# Mutating a nanobody against the bacterial UPF0102 protein AUJ75_00575

Target, possibly one domain of the full protein: MHNTGKGRFGEAVAVRFLKKRGYSILNKNYRCRFGEMDIIAREGATLCFIEVKFRYDTRYGLPEESITPKKIFRLYKIADYYLSYNGLADISCRFDVVSIMKNEKGLLDIKVIKEAF

Starting nanobody: QVQLQESGGGLVQAGGSLRLTCALSERLSSSWTMGWFRQPPGKEREFVASLVLRFSYRHYTDSVKGRFTISRDNAENTLYLQMNSLKTEDTAVYYCAAARGAGPLEEEDVDYWGQGTQVTVSS

Predicted complex (target, then binder):
């Protein structure tokens, strides 16, 4: 419940931010037998598979967490399934991360890390 | 039937470098993962490195990170393994491998194997 609420908020923030930066949103919360992809979007000719990371506590000064190889392979399986299902075998693809950090005053620091993995 | 042919093995002193080459008899689509395994003397074959073709994702076993680099030349149907700062522990027969799908390269899932090339690192 708590994580679901923050996930929905972070996703909504990410969608708005991406649209302002010229992305066309194709899917939100895409699901298949291998799991879920937060956002699928297009930036120009490139199909982008996007993971949203939301953090609200920067007091510890933690660096942005790396996505584990296990999760990366799972996201690749989801993307491969999407491409096959939609007949997009030869399209240019990229994996991006939207990093959202919320400080104690409620201000958001949003970054898009293109080709994050 | 895809054939994989390794080359570039040999004898090298510790600290040296070798580049292994794997020539493919035909182009593999982006839906494949390619990589390298090795079999040290008296041990089971073990994973070294993989390249998920569609996403250009490179994954390495911990003992070779920072020393080995996997890459490919799509125009030449060739997979490479650049091996730097070689150690005696890297002595093994090295095998090129290809498996269908975007995922971890597991020995039991490999669809095509090369014949292997010997790498010997002397102290």
């Amino acid at each position: 419940m708590h994580n679901t609420g923050k996930g929905r908020f972070g996703e909504a923030v990410a969608v708005r931010f991406l649209k302002k930066r010229g992305y066309s949103i194709l899917n939100k919360n895409y699901r298949c037998r291998f799991g879920e992809m937060d956002i699928i979007a297009r930036e120009g000719a490139t199909l982008c598979f996007i993971e949203v990371k939301f953090r609200y506590d920067t007091r510890y000064g933690l660096p942005e967490e790396s996505i584990t190889p296990k999760k990366i392979f799972r996201l690749y399986k989801i993307a491969d399934y999407y491409l096959s299902y939609n007949g997009l075998a030869d399209i240019s693809c990229r994996f991006d991360v939207v990093s959202i950090m919320k400080n104690e005053k409620g201000l958001l620091d949003i970054k898009v890390i293109k080709e994050a993995f | 039937q895809v054939q994989l042919q390794e080359s570039g093995g040999g004898l090298v002193q510790a600290g040296g470098s070798l580049r292994l080459t794997c020539a493919l008899s035909e182009r593999l689509s982006s839906s494949w993962t390619m990589g390298w395994f090795r079999q040290p003397p008296g041990k089971e074959r073990e994973f070294v490195a993989s390249l998920v073709l569609r996403f250009s994702y490179r994954h390495y076993t911990d003992s070779v990170k920072g020393r080995f680099t996997i890459s490919r030349d799509n125009a030449e149907n060739t997979l490479y393994l650049q091996m730097n700062s070689l150690k005696t522990e890297d002595t093994a027969v090295y095998y090129c491998a290809a498996a269908r799908g975007a995922g971890p390269l597991e020995e039991e899932d490999v669809d095509y194997w090369g014949q292997g090339t010997q790498v010997t690192v002397s102290s």

The site combined a helical surface of the target, from Pro69 to Leu83, with neighboring loop and strand residues. The nanobody approached through its CDR2 and CDR3 loops. Its Phe55, Tyr57, His59 and Pro104 lay against largely nonpolar patches, while Arg54 and Ala102 met the target's Asp80.

All structures and binding effects described here came from prediction, not measurement. Residues are numbered sequentially along each chain, not by an antibody scheme. Every mutation was made in the nanobody, on the running best, which was initially the starting design.

## 1. Positions 54 and 104

With p.Arg54Leu and p.Pro104Thr, the design was predicted to bind far more weakly. Arg54 had formed a salt bridge with the target's Asp80, touched Leu83 and hydrogen-bonded to the Ala89 backbone; Pro104 had rested against Phe73. Leucine cannot make those polar interactions, a plausible cost, although the variant could not be placed reliably.

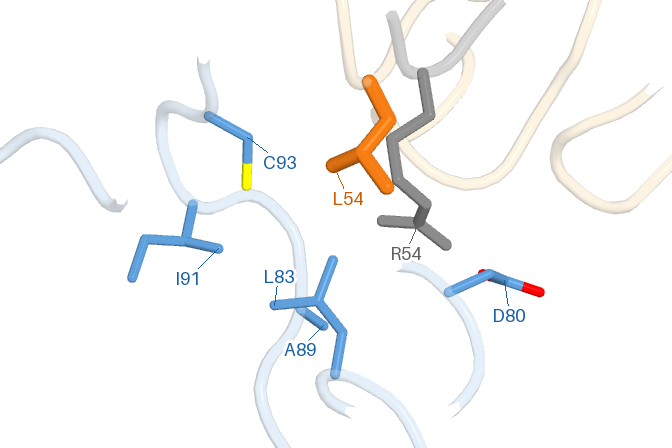
The p.Arg54Leu mutation near Asp80, Leu83 and Ala89, with the old side chain gray, the new one orange and target residues blue. Throughout, dashed lines are the polar contacts of just the one model drawn; the text goes by what most predictions agree on, which may be fewer bonds.

## 2. Positions 55 and 102

The calculation strongly disfavored p.Phe55Asp with p.Ala102Lys and gave no dependable binding geometry. Phe55 had nestled among the target's Tyr76, Ala79, Leu83, Cys93 and Phe95, where burying a carboxylate would probably be costly. Lysine might have paired with the target's Asp80, but could also have crowded the space alanine had occupied.

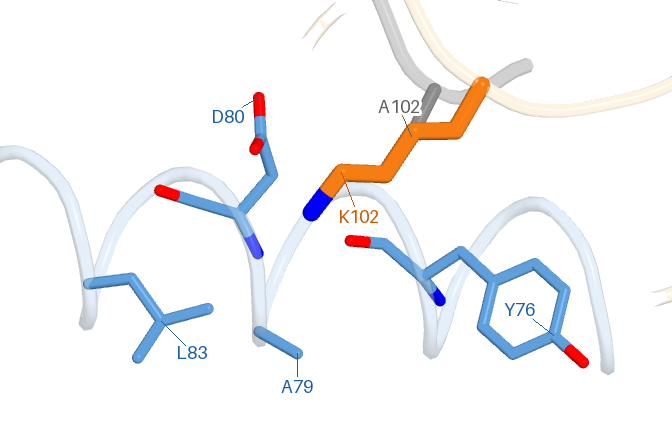
The p.Ala102Lys mutation, overlaid on the earlier pose, near target Tyr76 and Asp80.

## 3. Positions 30 and 54

Combining p.Ser30Val and p.Arg54Lys was expected to reduce affinity sharply. CDR1's Ser30 had only grazed the target's Ala89. Lysine kept the charge at 54 but lacked arginine's broad guanidinium group, which may have been needed to reach both Asp80 and the Ala89 backbone. An uncertain pose left this unconfirmed.

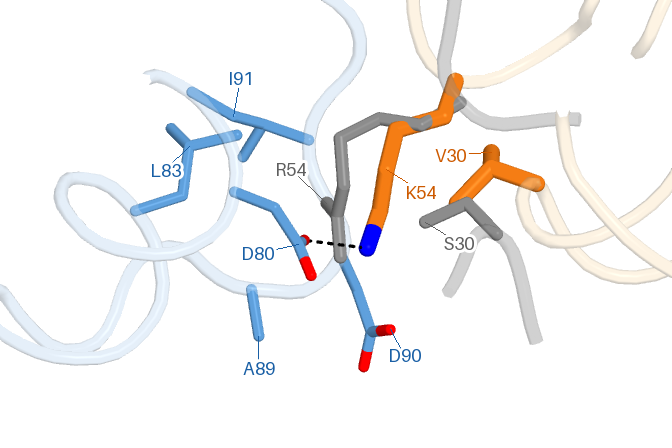
The p.Arg54Lys and p.Ser30Val mutations near target Asp80, Ala89 and Asp90.

## 4. Positions 55 and 103

The design carrying p.Phe55Leu and p.Gly103Leu came out far behind in the prediction, without a trustworthy pose. Leucine remained hydrophobic but may have underfilled the hollow by the target's Tyr76 and Phe95. Gly103 had brushed the target's Phe73 and Lys77, so added bulk there could also have interfered.

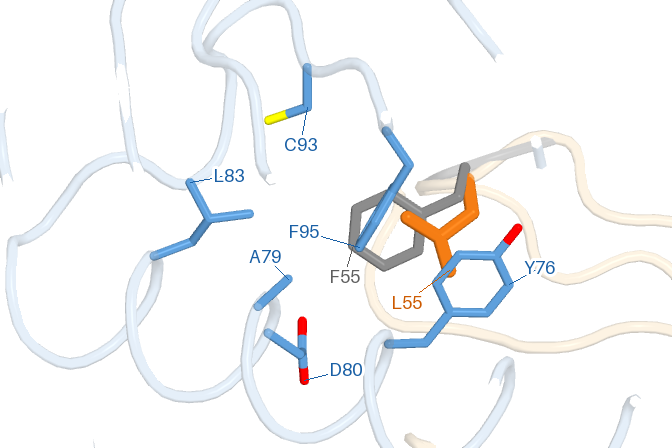
The p.Phe55Leu mutation, overlaid on the earlier pose, among target Tyr76, Ala79, Leu83 and Phe95.

## 5. Positions 56 and 102

The modelled interface improved with p.Ser56Arg and p.Ala102Ser, and this design became the running best. Ser56 had no consistent partner, whereas the longer, positive Arg56 formed a salt bridge with the target's Glu115. Ala102 had simply rested against Asp80; Ser102 hydrogen-bonded to it through both backbone and side chain. Either gain could have contributed.

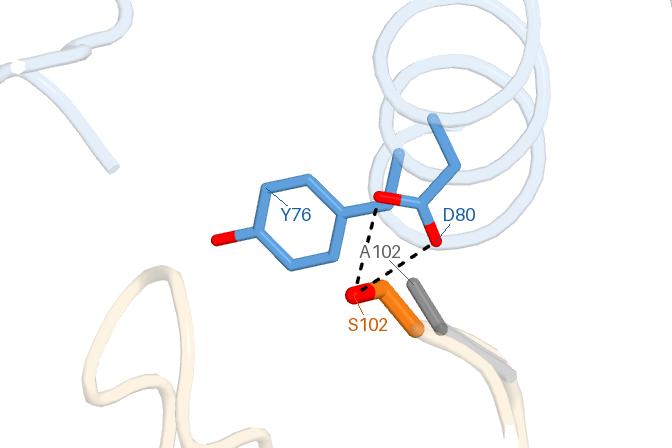
The p.Ala102Ser mutation beside target Tyr76 and Asp80.

## 6. Positions 57 and 101

Together, p.Tyr57Val and p.Gly101Asn were predicted to make binding much weaker, and the nanobody's placement became doubtful. Tyr57 had covered the target's Ile72, Phe73 and Tyr76, a patch probably too broad for valine. Gly101 had only skimmed Asp80, but replacing it may have constrained CDR3.

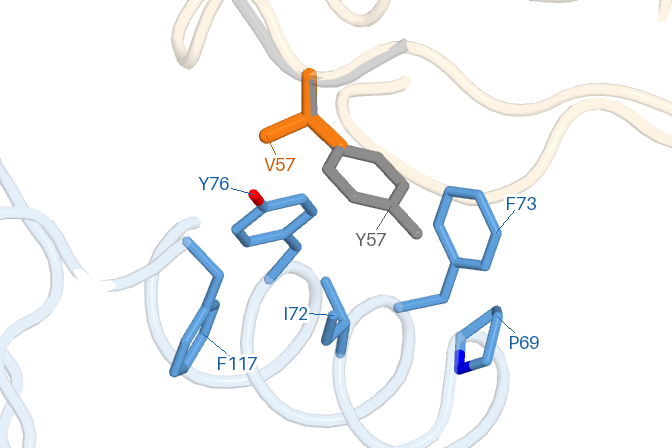
The p.Tyr57Val mutation, overlaid on the earlier pose, near target Ile72, Phe73 and Tyr76.

## 7. Positions 50 and 107

The calculation favored p.Ser50Leu with p.Glu107Pro, and both were carried forward. Unlike serine, Leu50 reached the target's Phe73, giving that ring another nonpolar partner. The nanobody's Ser102 also gained contact with Tyr76. Neither residue at 107 consistently touched the target, so any effect of proline was presumably indirect.

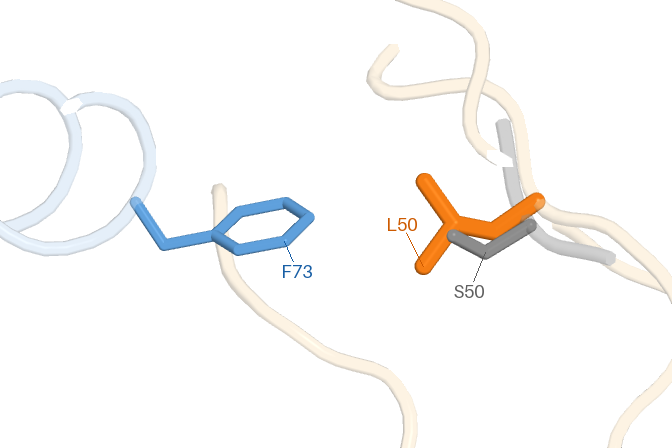
The p.Ser50Leu mutation beside target Phe73.

## 8. Positions 55 and 103

After p.Phe55Met and p.Gly103Asp, the modelled interface deteriorated severely, leaving no credible pose. In the running best, Phe55 lay against the target's Tyr76, Arg94 and Phe95, and flexible methionine may have been a poor substitute for its flat ring. Aspartate also introduced charge where glycine had grazed the target's nonpolar Phe73.

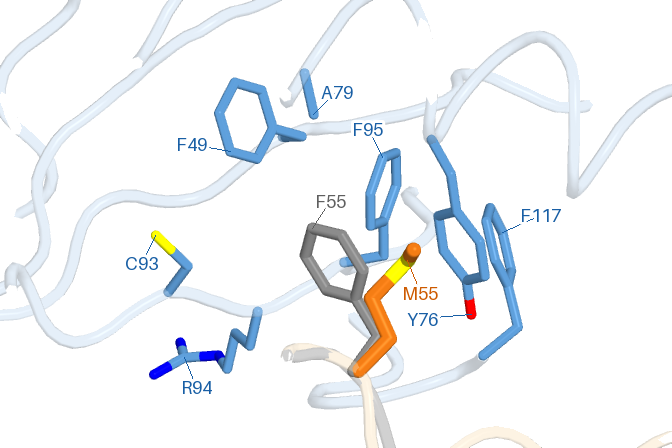
The p.Phe55Met mutation, overlaid on the earlier pose, near target Tyr76, Arg94 and Phe95.

## 9. Positions 52 and 102

The pairing of p.Val52Ile and p.Ser102Ala was expected to reduce affinity. Ile52 kept valine's contact with the target's Tyr76 and added Phe73. Ala102 still touched Tyr76 and Asp80 but lost serine's hydrogen bonds, which may have outweighed the extra packing.

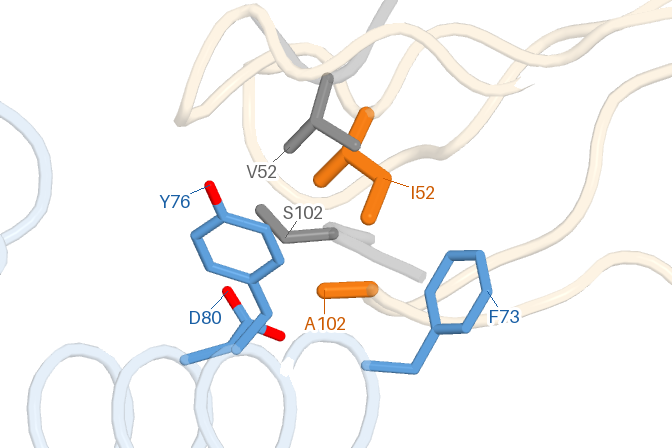
The p.Ser102Ala and p.Val52Ile mutations near target Phe73, Tyr76 and Asp80.

## 10. Positions 54 and 55

Introducing p.Arg54Trp and p.Phe55Leu put the design far behind in the prediction. Tryptophan could not reproduce the salt bridge to the target's Asp80, and leucine removed the ring beside Tyr76 and Phe95. Both losses plausibly mattered, but the complex was too uncertain to interpret further.

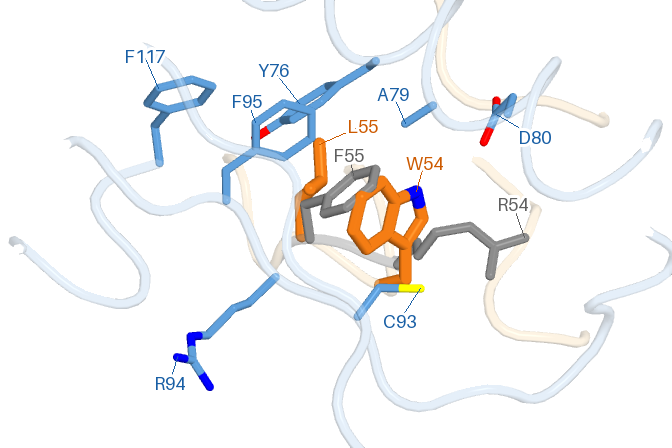
The p.Arg54Trp and p.Phe55Leu mutations, overlaid on the earlier pose, near target Tyr76, Asp80 and Phe95.

## 11. Positions 50 and 104

With p.Leu50Phe and p.Pro104Ser, much weaker binding was predicted. Both positions still touched the target's Phe73, but the nanobody's unchanged His59 lost contact with Pro69 and Phe73. A bulkier residue at 50 or a looser CDR3 may have disturbed the shared packing.

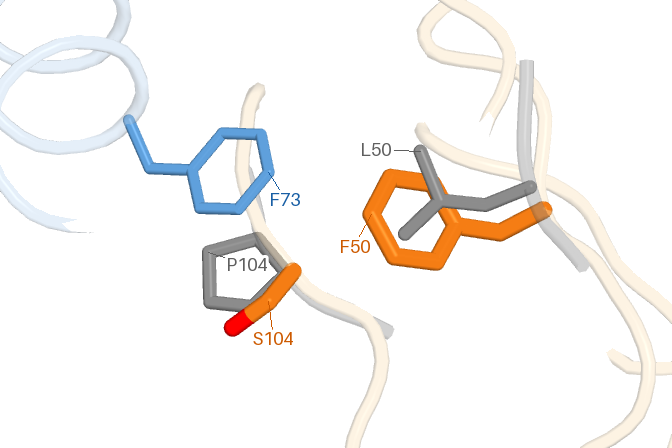
The p.Leu50Phe and p.Pro104Ser mutations around target Phe73.

## 12. Positions 102 and 104

The calculation disfavored p.Ser102Ala with p.Pro104Gly. Alanine again gave up the hydrogen bonds to the target's Asp80, while glycine only brushed Phe73, where proline's ring had rested. The nanobody's Phe55 gained contact with Leu83, apparently too little to compensate.

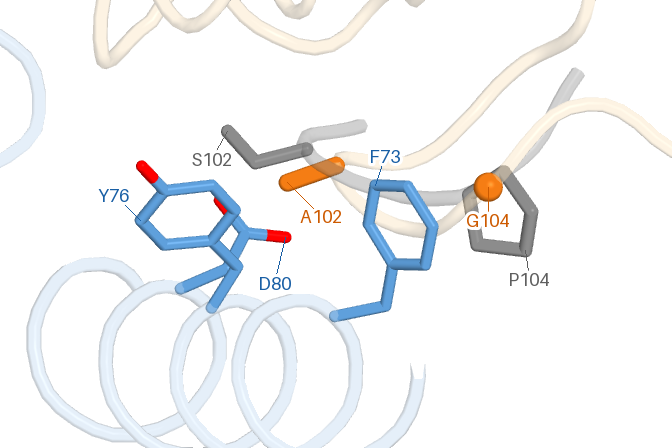
The p.Ser102Ala and p.Pro104Gly mutations near target Phe73, Tyr76 and Asp80.

## 13. Positions 50 and 59

The modelled interface deteriorated with p.Leu50Ile and p.His59Leu. Leu59 retained histidine's contacts with the target's Pro69 and Phe73, and Phe55 newly reached the target's Phe49. Ile50, however, lost steady contact with Phe73. Isoleucine branches closer to the backbone than leucine, suggesting that shape mattered as well as hydrophobicity.

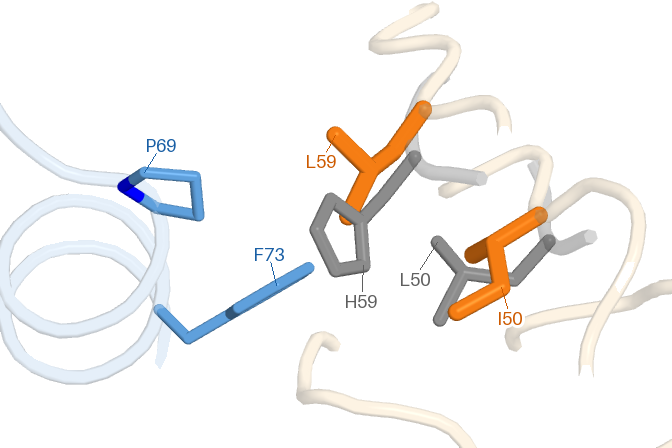
The p.His59Leu and p.Leu50Ile mutations near target Pro69 and Phe73.

## 14. Positions 30 and 32

The design with p.Ser30Phe and p.Trp32Tyr was predicted to bind more tightly and became the running best. Where serine had grazed the target's Ala89, Phe30 lay along Asp90, Ile91 and Ser92, its backbone hydrogen-bonding to Asp90. The nanobody's Ser29 now touched Asp90, and Arg54 gained contact with Ser92 and a hydrogen bond to the Ile91 backbone.

The larger side chain probably helped seat CDR1 against this loop. Position 32 had no steady target contact before or after, but an indirect contribution remained possible.

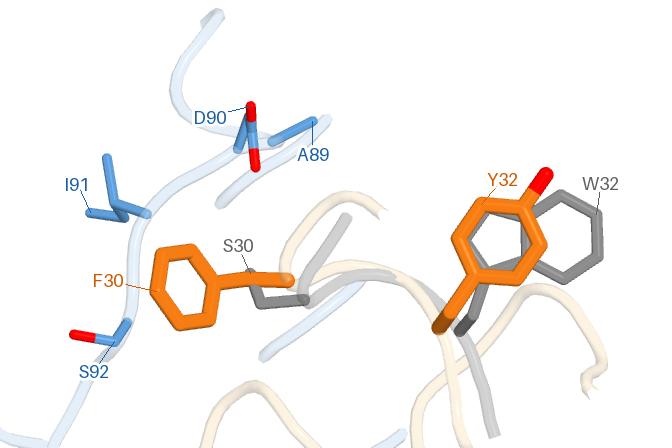
The p.Ser30Phe and p.Trp32Tyr mutations near target Ala89, Asp90, Ile91 and Ser92.

## 15. Positions 29 and 50

Adding p.Ser29Asp and p.Leu50Ser was expected to lower affinity. Asp29 kept serine's contact with the target's Asp90 but brought like charges together, while Ser50 no longer reached Phe73. Repulsion and lost packing were both plausible causes.

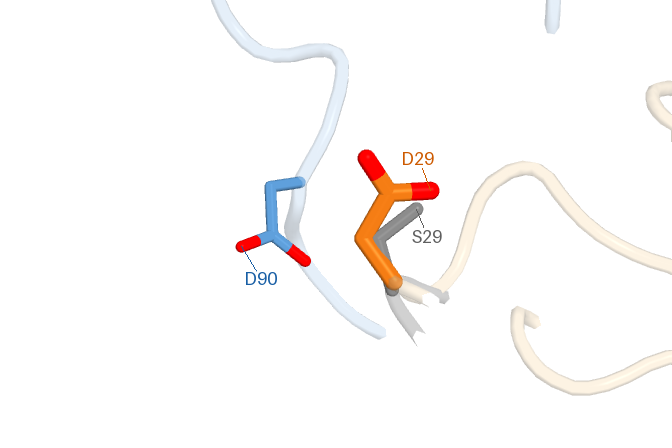
The p.Ser29Asp mutation beside target Asp90.

## 16. Positions 59 and 102

The calculation strongly disfavored p.His59Phe with p.Ser102Met. Phe59 still met the target's Pro69 and Phe73, and Met102 touched Tyr76 and Asp80 but lacked serine's hydrogen bonds. The nanobody's Ser29 and Phe30 also lost their hold on Asp90, suggesting that the added bulk shifted the wider interface.

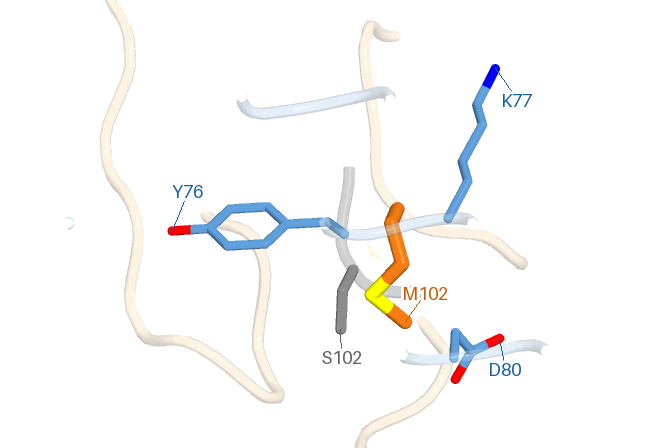
The p.Ser102Met mutation near target Tyr76, Lys77 and Asp80.

## What the predictions favored

Design 14 was the best overall and came out far ahead of the start in the prediction, with a confidently modelled interface. It carried p.Ser30Phe, p.Trp32Tyr, p.Ser50Leu, p.Ser56Arg, p.Ala102Ser and p.Glu107Pro.

Final nanobody: QVQLQESGGGLVQAGGSLRLTCALSERLSFSYTMGWFRQPPGKEREFVALLVLRFRYRHYTDSVKGRFTISRDNAENTLYLQMNSLKTEDTAVYYCAAARGSGPLEPEDVDYWGQGTQVTVSS

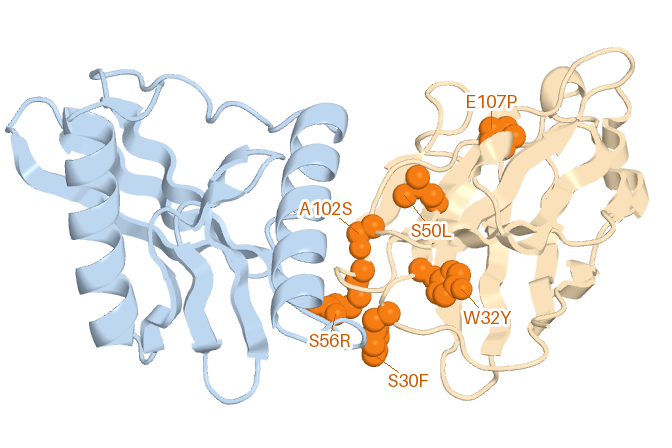
The final complex, with the target pale blue, the nanobody pale orange and side chains that differ from the start as orange spheres.

Because mutations came in pairs, preferences at single positions remained inferences. The predictions favored aromatic rings at the center: Phe55 in the hollow lined by the target's Phe49, Tyr76, Ala79 and Phe95, and Tyr57 across Ile72, Phe73, Tyr76 and Phe117. The nanobody's Val52 adjoined Tyr76, while Leu50, His59 and Pro104 surrounded Phe73. Phe30 extended the interface along the target's Asp90–Ser92 loop.

The target's acidic residues were best met by positive or hydrogen-bonding partners. Asp80 paired with Arg54 and the small, polar Ser102, Glu115 with Arg56, and Asp90 with the unmutated Arg27. Both Arg54 and Arg56 also hydrogen-bonded to the target's backbone.

The predictions argued against replacing Arg54, even with lysine, removing the rings at 55, 57 or 104, or exchanging Ser102 for a nonpolar residue. They also counselled keeping leucine at 50 and glycines at 101 and 103, and avoiding negative charge beside the target's Asp90.